# Mutating a nanobody against S-adenosylmethionine decarboxylase

The target was the S-adenosylmethionine decarboxylase proenzyme of Pseudonocardia, the precursor of an enzyme in polyamine synthesis. The modelled binding site was a largely helical surface, bordered by strands and loops, that mixed hydrophobic and charged side chains.

Target sequence: MHVLADVTDVADPACFDPAFLVDAFHDALREAGTTVRRTLVEEFTPHGTSVMVVLAESHASLHTWPERRTMLIDAFTCGPVSPLPVVEKFAAKLGDCRVEVTRVDRGSGGPEH

Starting nanobody: QVQLVETGGGLVQPGGSLRLSCTASGFAVSDAGMYWVRQAPGKGLEWLSGISVEEDYLSYARSVKGRFTISRDNAKNTLYLQMNSLQPDDTAVYFCVKRDPSGGSGTGSKYWGQGTQVTVSS

Folding the sequences together gives this model.
């Protein structure tokens, strides 16, 4: 399953601290039952941070737009671990915000059941 | 009991340097995300710099990047803020903050020190 989340109206500007984002995203991933393998953090000029995480189950990423009070999340897992809780667990660490989630089923050429 | 004690503030001339210390008890500084904030007279809180548990990632506000350096000494259980090229508008009370990124309580699990005064004046 692949989950896409738009987190908007993030009220607390401290939530855009890259050091906070690294810890908060890792904690959400662990609380959701995923296993973190590697992390890449990139800060962009003039704004924004990307946190890219390789999971044993596949991947997750976070990208921020501080000037728009916005964060974009994607989480993809193979097998039994669901990526859905990652969004809920992470958003809970932000305080006041709005979350919109899109779920995408992933598979190639297989019949529907 | 979690406690944070800031020291190292004082009076300094413009262009000068200070190193702030935040000595922690009740937890290891290597195990918690921590950051520095300041409050200038009559102003709100300004986030300055943070350090993560994961990846030991260091972050800085644009206003202090290149002038301030965050670090920690795990043997002394102490967080530092090295402040160089200080100017009068850096005058503030400086606070060390421990955060709980798990958000376990919902009350905003943050612990604050009492603050240390930095005054930059000729």

Every structure and outcome here was computed, so the verdicts reflect predicted interface scores and no measured affinities. Each variant was compared with the parent sequence, the best design up to that point. Mutations were always in the nanobody, and numbering runs sequentially along each chain rather than following an antibody scheme.

## Variant 1: Gly50Ala and Glu55Asp

Gly50Ala and Glu55Asp, both in CDR2, were predicted to weaken binding greatly. Alanine, like glycine, only grazed the target's Asp17 and Ala19. Glu55 had rested against target Thr39, but the shorter aspartate found no steady partner, and the nanobody's framework Trp47 lost its hydrogen bond to Asp17. Either the added methyl or the shortened reach could have been responsible, and neither mutation was kept.

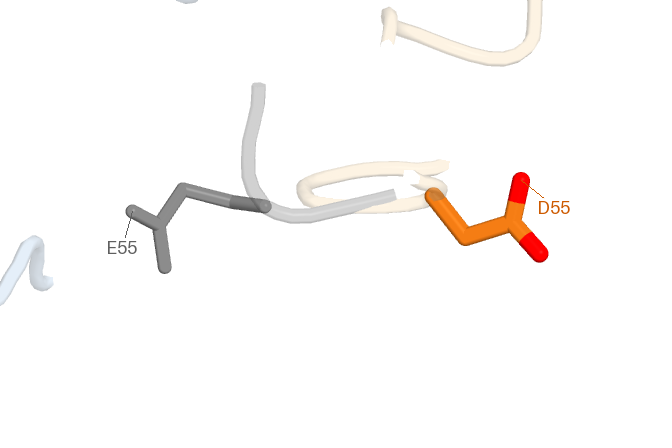
Glu55Asp, with the old binder laid onto the new pose, shows the old side chain in gray and the new in orange; target residues, blue in other close-ups, are too distant to be drawn. Each close-up shows one of several predicted models, with close polar atoms joined by dashes; the description keeps to bonds found in a majority of the models.

## Variant 2: Ser52Leu and Ser102His

Pairing Ser52Leu in CDR2 with Ser102His in CDR3 gave a design far inferior by the score. Ser52 had nestled against the target's helical Ala19 and Val22, while Ser102 only skimmed target Glu31 and Lys93. The variant could not be placed reliably on the target. Crowding by leucine was a plausible cause, though histidine may have contributed.

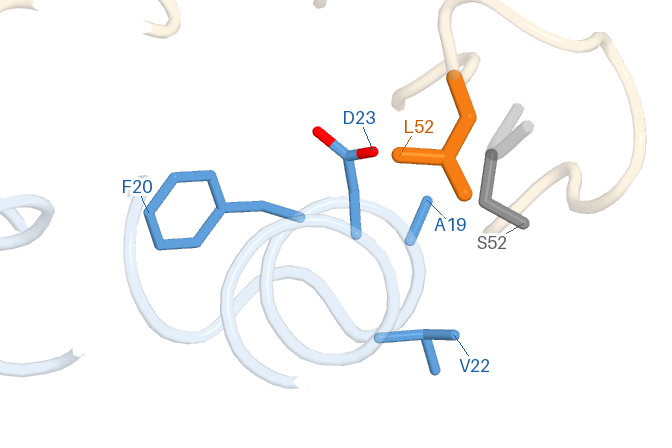
Ser52Leu beside target Ala19, Phe20, Val22 and Asp23.

## Variant 3: Ser52Pro

On its own, Ser52Pro was predicted to weaken binding sharply. Proline gave up serine's close fit and merely brushed target Ala19 and Asp23. The nanobody's nearby Glu54 lost its backbone hydrogen bond to Asp23 and its packing against target His26. Proline restricts the backbone and may have reshaped CDR2, at a cost that new contacts elsewhere did not repay.

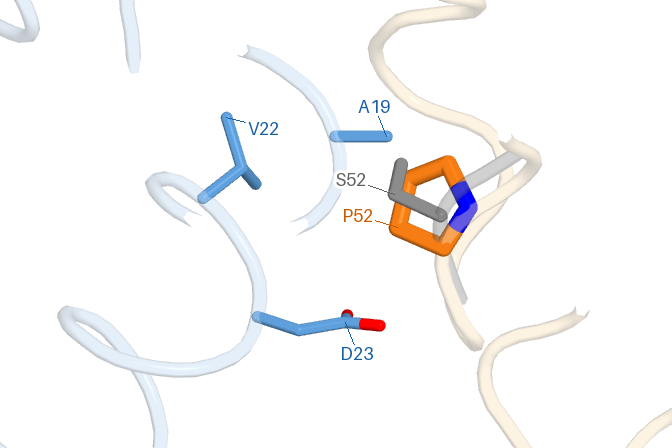
Ser52Pro with target Ala19, Val22 and Asp23.

## Variant 4: Pro101Tyr

The CDR3 mutation Pro101Tyr left predicted binding about the same. Proline had been marginally in reach of target Asp27, whereas the larger tyrosine lay against target Asp23. Meanwhile, the nanobody's Ser52 slipped off target Val22. The exchange brought no clear benefit, so the parent sequence stayed.

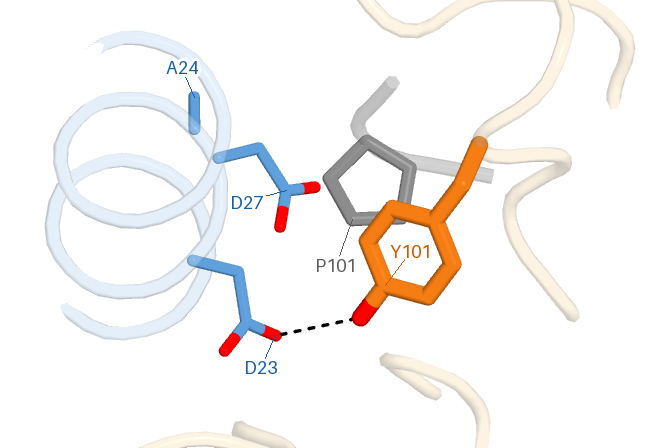
Pro101Tyr near target Asp23, Ala24 and Asp27.

## Variant 5: Glu54Met and Arg99Ile

Glu54Met in CDR2, combined with Arg99Ile in CDR3, was far inferior by the score. Glu54 had formed a salt bridge with target Arg30 and a hydrogen bond with target His26, and Arg99 had paired with target Asp17. Hydrophobic replacements cannot supply those interactions, which may explain the result, although the variant's pose was too uncertain to inspect.

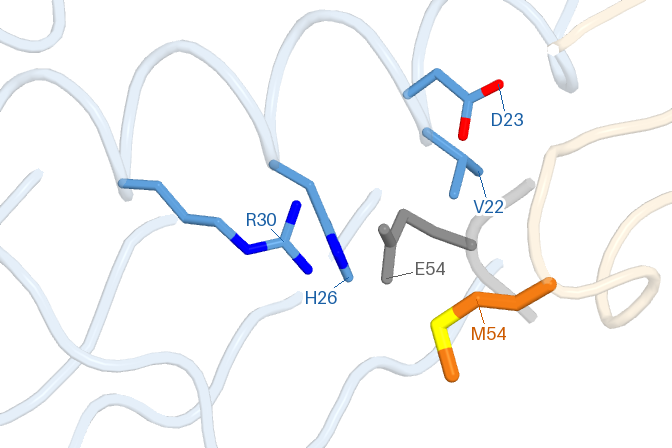
Glu54Met, laid onto the earlier design's pose, with target Val22, Asp23, His26 and Arg30.

## Variant 6: Arg99Lys and Gly106Pro

Together, Arg99Lys and Gly106Pro in CDR3 were predicted to strengthen binding greatly. Where arginine had bridged to the target's Asp17, lysine lay along its Phe20, Asp23 and Ala24 and paired with its Asp27. Gly106 had lacked a steady partner, but proline settled against target Ala14, Cys15 and Phe20. The nanobody's Tyr35 also met Phe20, and its Gly104 gained a backbone hydrogen bond to target Ala92.

Proline probably covered a hydrophobic patch while stiffening the loop, though this variant alone could not apportion credit. Both mutations entered the parent sequence.

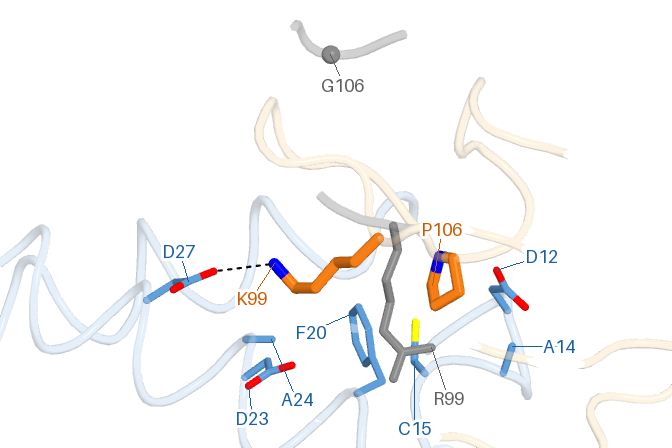
Arg99Lys and Gly106Pro with target residues including Ala14, Cys15, Phe20, Asp23 and Asp27.

## Variant 7: Ile51Leu and Ser52Asp

The adjacent CDR2 mutations Ile51Leu and Ser52Asp were predicted to weaken binding severely. Ile51 had made only glancing contact with target Ala19, while Ser52 had fitted against both Ala19 and Val22. No dependable pose emerged. A carboxylate may be poorly suited to that nonpolar spot, especially with the target's Asp23 nearby.

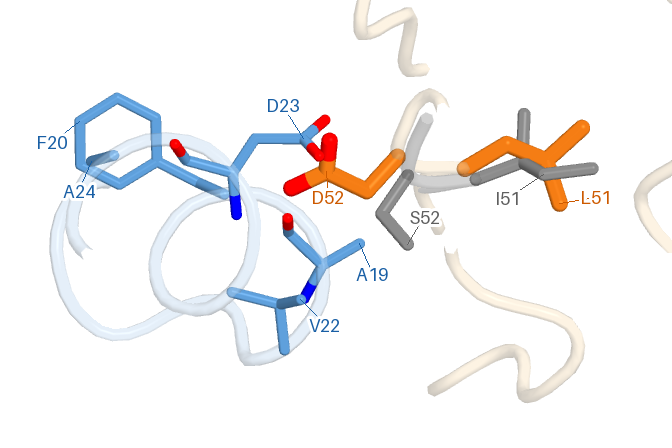
Ser52Asp and Ile51Leu, laid onto the earlier design's pose, near target Ala19, Phe20, Val22, Asp23 and Ala24.

## Variant 8: Glu55Leu and Gly108Arg

With Glu55Leu in CDR2 and Gly108Arg in CDR3, the design was superior by the score and became the parent sequence. Leucine kept glutamate's contact with Thr39 on a target strand, and arginine, like glycine, only grazed target Asp12. The gains lay elsewhere: the nanobody's Tyr57 met target Val22, and its Ser59 hydrogen-bonded to the backbone of target Ala19, although some other contacts lapsed. An uncharged side chain may sit more comfortably against Thr39, but neither mutation was tested alone.

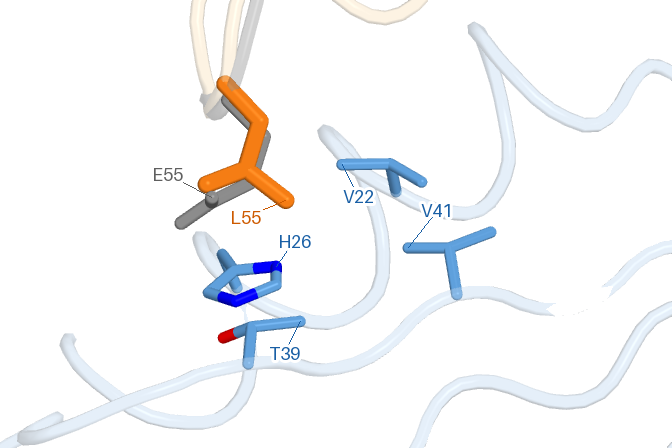
Glu55Leu with target Val22, His26, Thr39 and Val41.

## Variant 9: Glu54Asn and Arg108Asn

Glu54Asn with Arg108Asn was roughly level by the score and was not carried forward. Asn54 kept the backbone hydrogen bond to target Asp23 and the contact with target His26. It traded the salt bridge to target Arg30 for hydrogen bonds to Arg30 and Asp23, suggesting that a neutral polar group could serve here. Asn108 remained at the fringe of target Asp12.

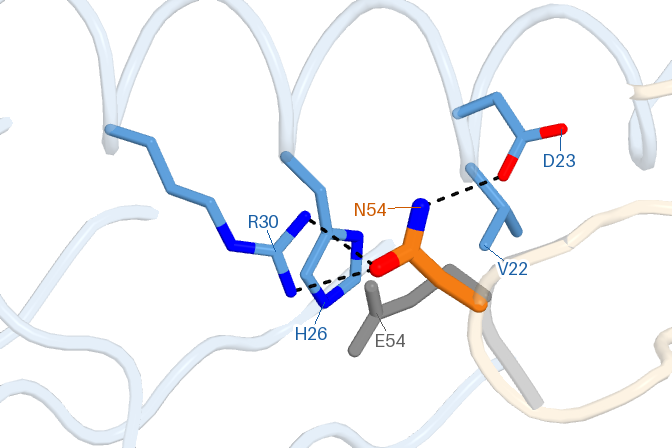
Glu54Asn among target Val22, Asp23, His26 and Arg30.

## Variant 10: Tyr57Ser

The single CDR2 mutation Tyr57Ser was predicted to weaken binding greatly. Tyrosine had spanned the target's helical Pro18 and Val22 and its strand residues Val41 and Glu43, hydrogen-bonding to the last. Serine scarcely reached target Ala19 and Val22, and the nanobody's Ser59 lost its hold on Ala19. A hydroxyl was apparently little use without the ring to position it and fill the space.

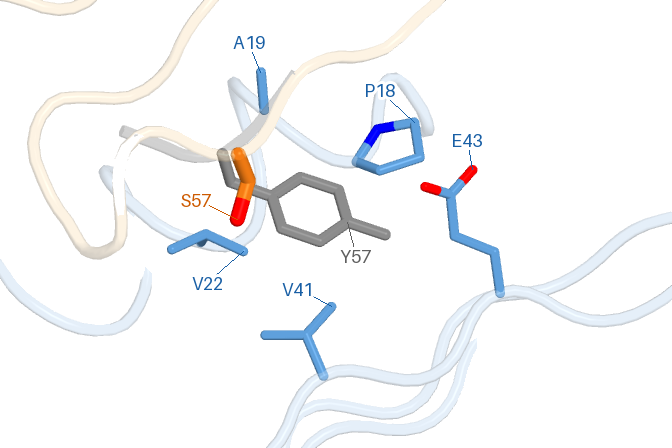
Tyr57Ser with target Pro18, Ala19, Val22, Val41 and Glu43.

## Variant 11: Ser52Val and Pro106Lys

The variant carrying Ser52Val and Pro106Lys was far inferior by the score. Its placement was unreliable, leaving only the old contacts as clues. Branched valine may have crowded target Ala19 and Val22, while flexible, charged lysine replaced a ring that had rested on target Ala14 and Phe20. Either change might have been enough.

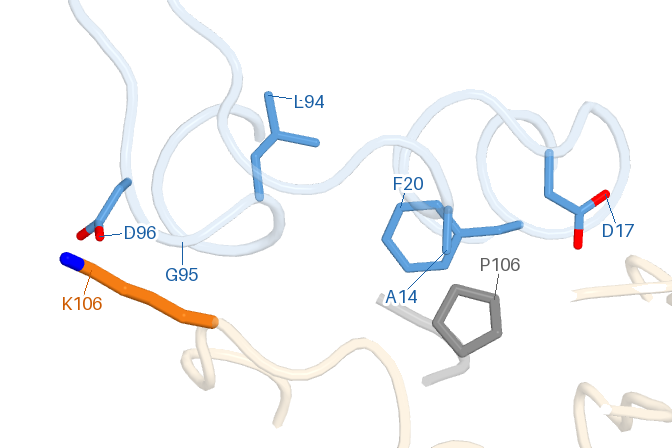
Pro106Lys, laid onto the earlier design's pose, with target residues including Ala14, Asp17, Phe20 and Leu94.

## Variant 12: Ser52Leu and Leu55Thr

Ser52Leu, this time with Leu55Thr, was predicted to weaken binding drastically. The parent's Ser52 had touched target Ala19 and Val22, and its Leu55 target Thr39, but the variant yielded no trustworthy complex. Leucine at 52 had now fared badly with different partners, which pointed to its bulk without proving the case.

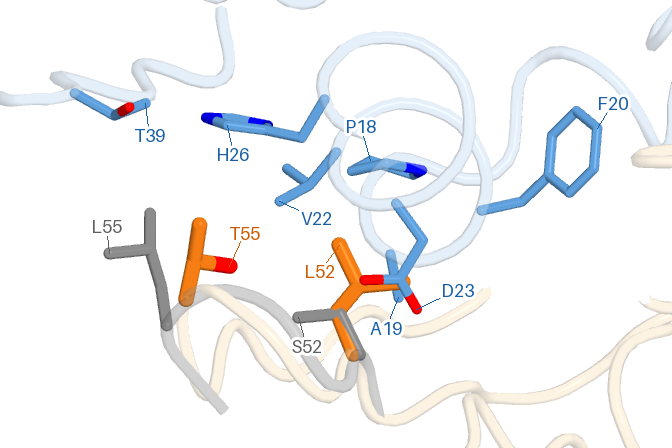
Ser52Leu and Leu55Thr, laid onto the earlier design's pose, with target residues including Ala19, Val22, His26 and Thr39.

## Variant 13: Lys99His

Lys99His made no appreciable difference to the score. Histidine preserved the packing against target Phe20 and Asp23, and replaced the salt bridge to target Asp27 with a hydrogen bond. The backbone of the nanobody's Pro101 also gained a hydrogen bond to target Lys93. A polar partner for Asp27 seemed adequate, but lysine stayed in the parent sequence.

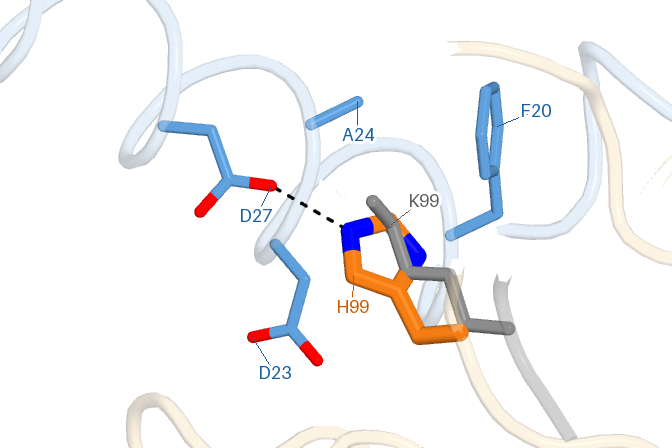
Lys99His beside target Phe20, Asp23, Ala24 and Asp27.

## Variant 14: Ile51Gln and Ser52Gly

Predicted binding was essentially unchanged by Ile51Gln and Ser52Gly, and neither was retained. Glutamine, like isoleucine, hardly met target Ala19. Glycine gave up serine's packing and only brushed target Ala19 and Asp23, while contacts elsewhere came and went. Position 52 appeared to tolerate losing its side chain better than gaining a larger one.

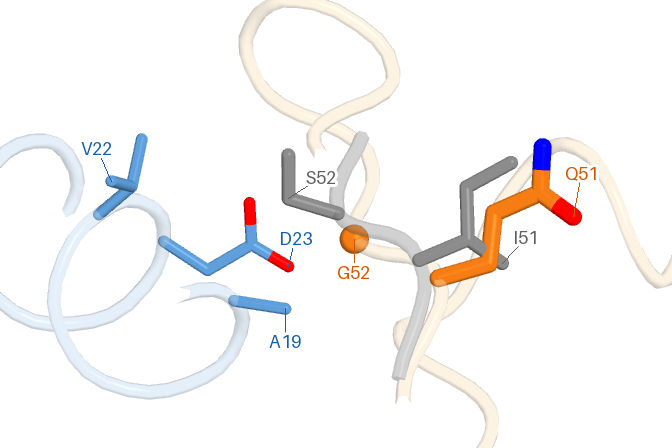
Ser52Gly and Ile51Gln with target Ala19, Val22 and Asp23.

## Variant 15: Lys99Arg

Lys99Arg, which restored the starting residue, was predicted to strengthen binding and was carried forward. Like lysine, arginine lay against target Phe20 and Asp23 and paired with target Asp27, rather than with its original partner, Asp17. The nanobody's Trp47, Arg62 and Pro106 gained packing against target Ala14, Pro46 and Cys15, respectively, while some hydrogen bonds disappeared.

These contacts did not clearly explain the advantage. The result did suggest that the earlier gain from Arg99Lys and Gly106Pro owed more to the proline.

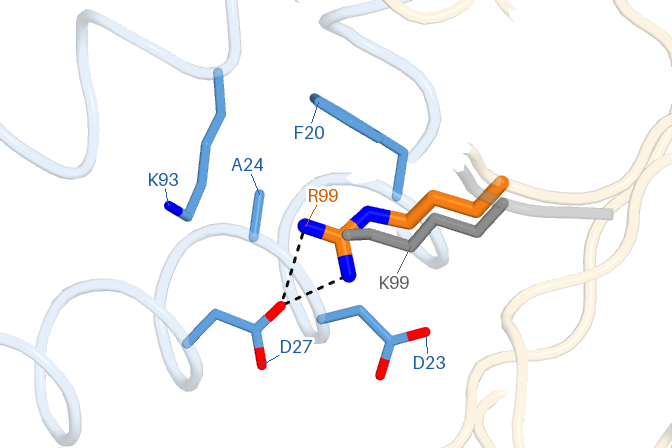
Lys99Arg with target Phe20, Asp23, Ala24, Asp27 and Lys93.

## Variant 16: Tyr35Phe and Ser105Tyr

Tyr35Phe in CDR1 and Ser105Tyr in CDR3 scored about the same as the parent sequence and were set aside. Phenylalanine kept the contact with target Phe20 and added target Asp17 and Ala19. Tyr105 lost serine's hydrogen bond to target Asp12 but stayed against it and reached target Leu94 and Gly95. The broader packing may simply have offset the lost polar contact.

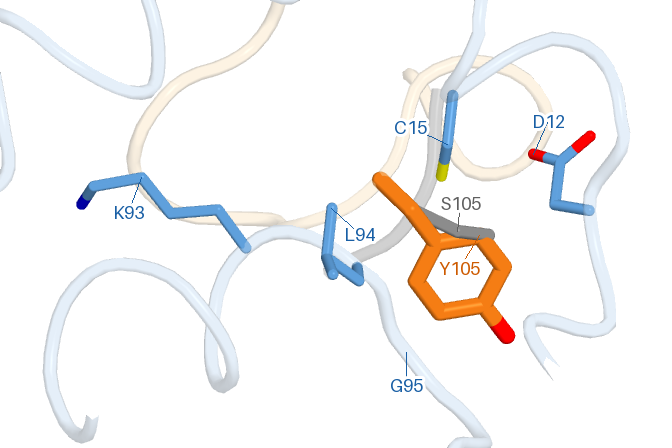
Ser105Tyr near target Asp12, Cys15, Lys93, Leu94 and Gly95.

## Variant 17: Tyr35Glu and Ser52Asn

Combining Tyr35Glu with Ser52Asn was predicted to weaken binding greatly. Glutamate gave up the aromatic contact with target Phe20 and put a negative charge near target Asp17. Asparagine kept serine's contacts and added a hydrogen bond to target Asp23, yet the nanobody's Glu54 and Tyr57 both lost their packing against target Val22. Repulsion, a displaced CDR2 or both could account for the result.

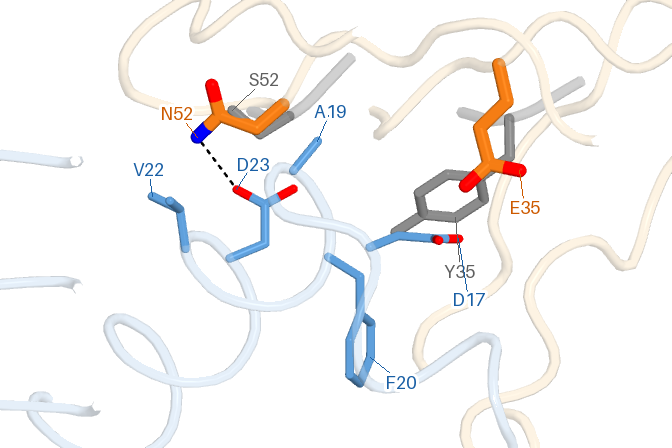
Ser52Asn and Tyr35Glu with target Asp17, Ala19, Phe20, Val22 and Asp23.

## Variant 18: Gly33Arg

The CDR1 mutation Gly33Arg was inferior by the score and was not kept. Glycine had only skimmed target Asp23, whereas arginine formed salt bridges with both Asp23 and Asp27. However, the nanobody's Arg99, Trp47 and Arg62 lost packing against target Asp23, Asp17 and Pro46, respectively. The new arginine may have competed for an acidic patch that Arg99 already served.

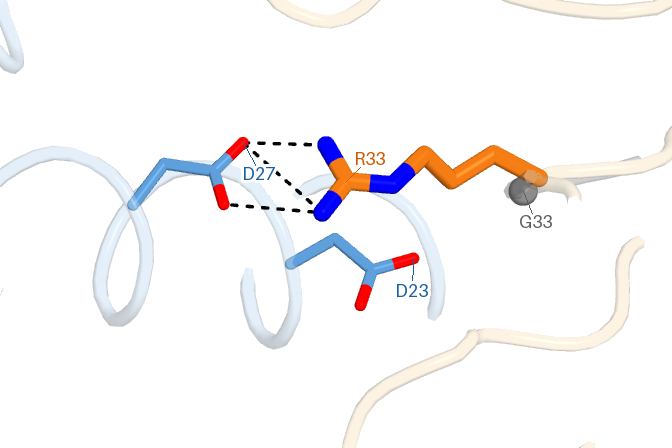
Gly33Arg beside target Asp23 and Asp27.

## The final design: Glu55Leu, Gly106Pro and Gly108Arg

Variant 15 ranked highest in the series. It was far superior to the start by the score, and its interface was modelled with confidence.

Final sequence: QVQLVETGGGLVQPGGSLRLSCTASGFAVSDAGMYWVRQAPGKGLEWLSGISVELDYLSYARSVKGRFTISRDNAKNTLYLQMNSLQPDDTAVYFCVKRDPSGGSPTRSKYWGQGTQVTVSS

It differed from the start by Glu55Leu, Gly106Pro and Gly108Arg, since position 99 had returned to arginine. In this model, the nanobody's Arg108 formed a salt bridge with target Asp96, and its Ser105 and Thr107 hydrogen-bonded to target Asp12.

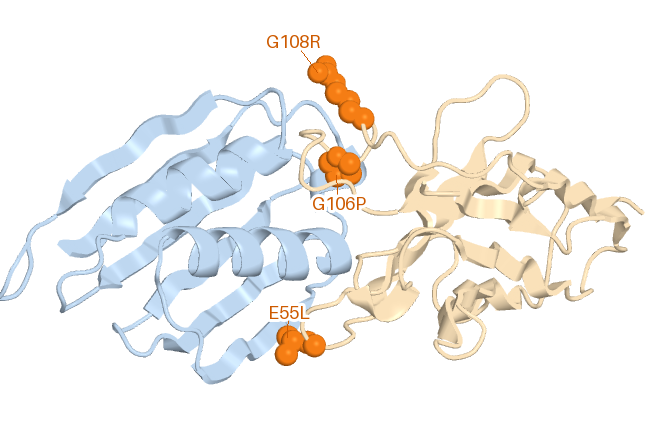
The whole final complex, with the target pale blue, the binder pale orange and the side chains that differ from the start as orange spheres.

## What this target wants from a binder

The predictions favored nonpolar cover around the target's Phe20, supplied by proline at nanobody position 106 and an aromatic ring at 35. At position 99, they preferred a side chain that could lie along the helix and engage target Asp27, with arginine ahead of lysine once Pro106 was present, and histidine comparable to lysine.

In CDR2, they favored tyrosine at 57 to span the target's helix and strand, and a very small residue, serine or glycine, at 52 opposite target Ala19. Position 54 suited a polar partner for target Arg30, either glutamate or asparagine. Leucine at 55 and arginine at 108 were favored as a pair, although 108 appeared tolerant of change.

The predictions argued against proline at 52, shrinking Tyr57 and adding arginine at 33. Paired mutations also cast suspicion on larger residues at 52, an acid at 35, lysine at 106, hydrophobic replacements at 54 and 99, and Gly50Ala with Glu55Asp. Even new salt bridges could accompany weaker predicted binding when existing packing was lost.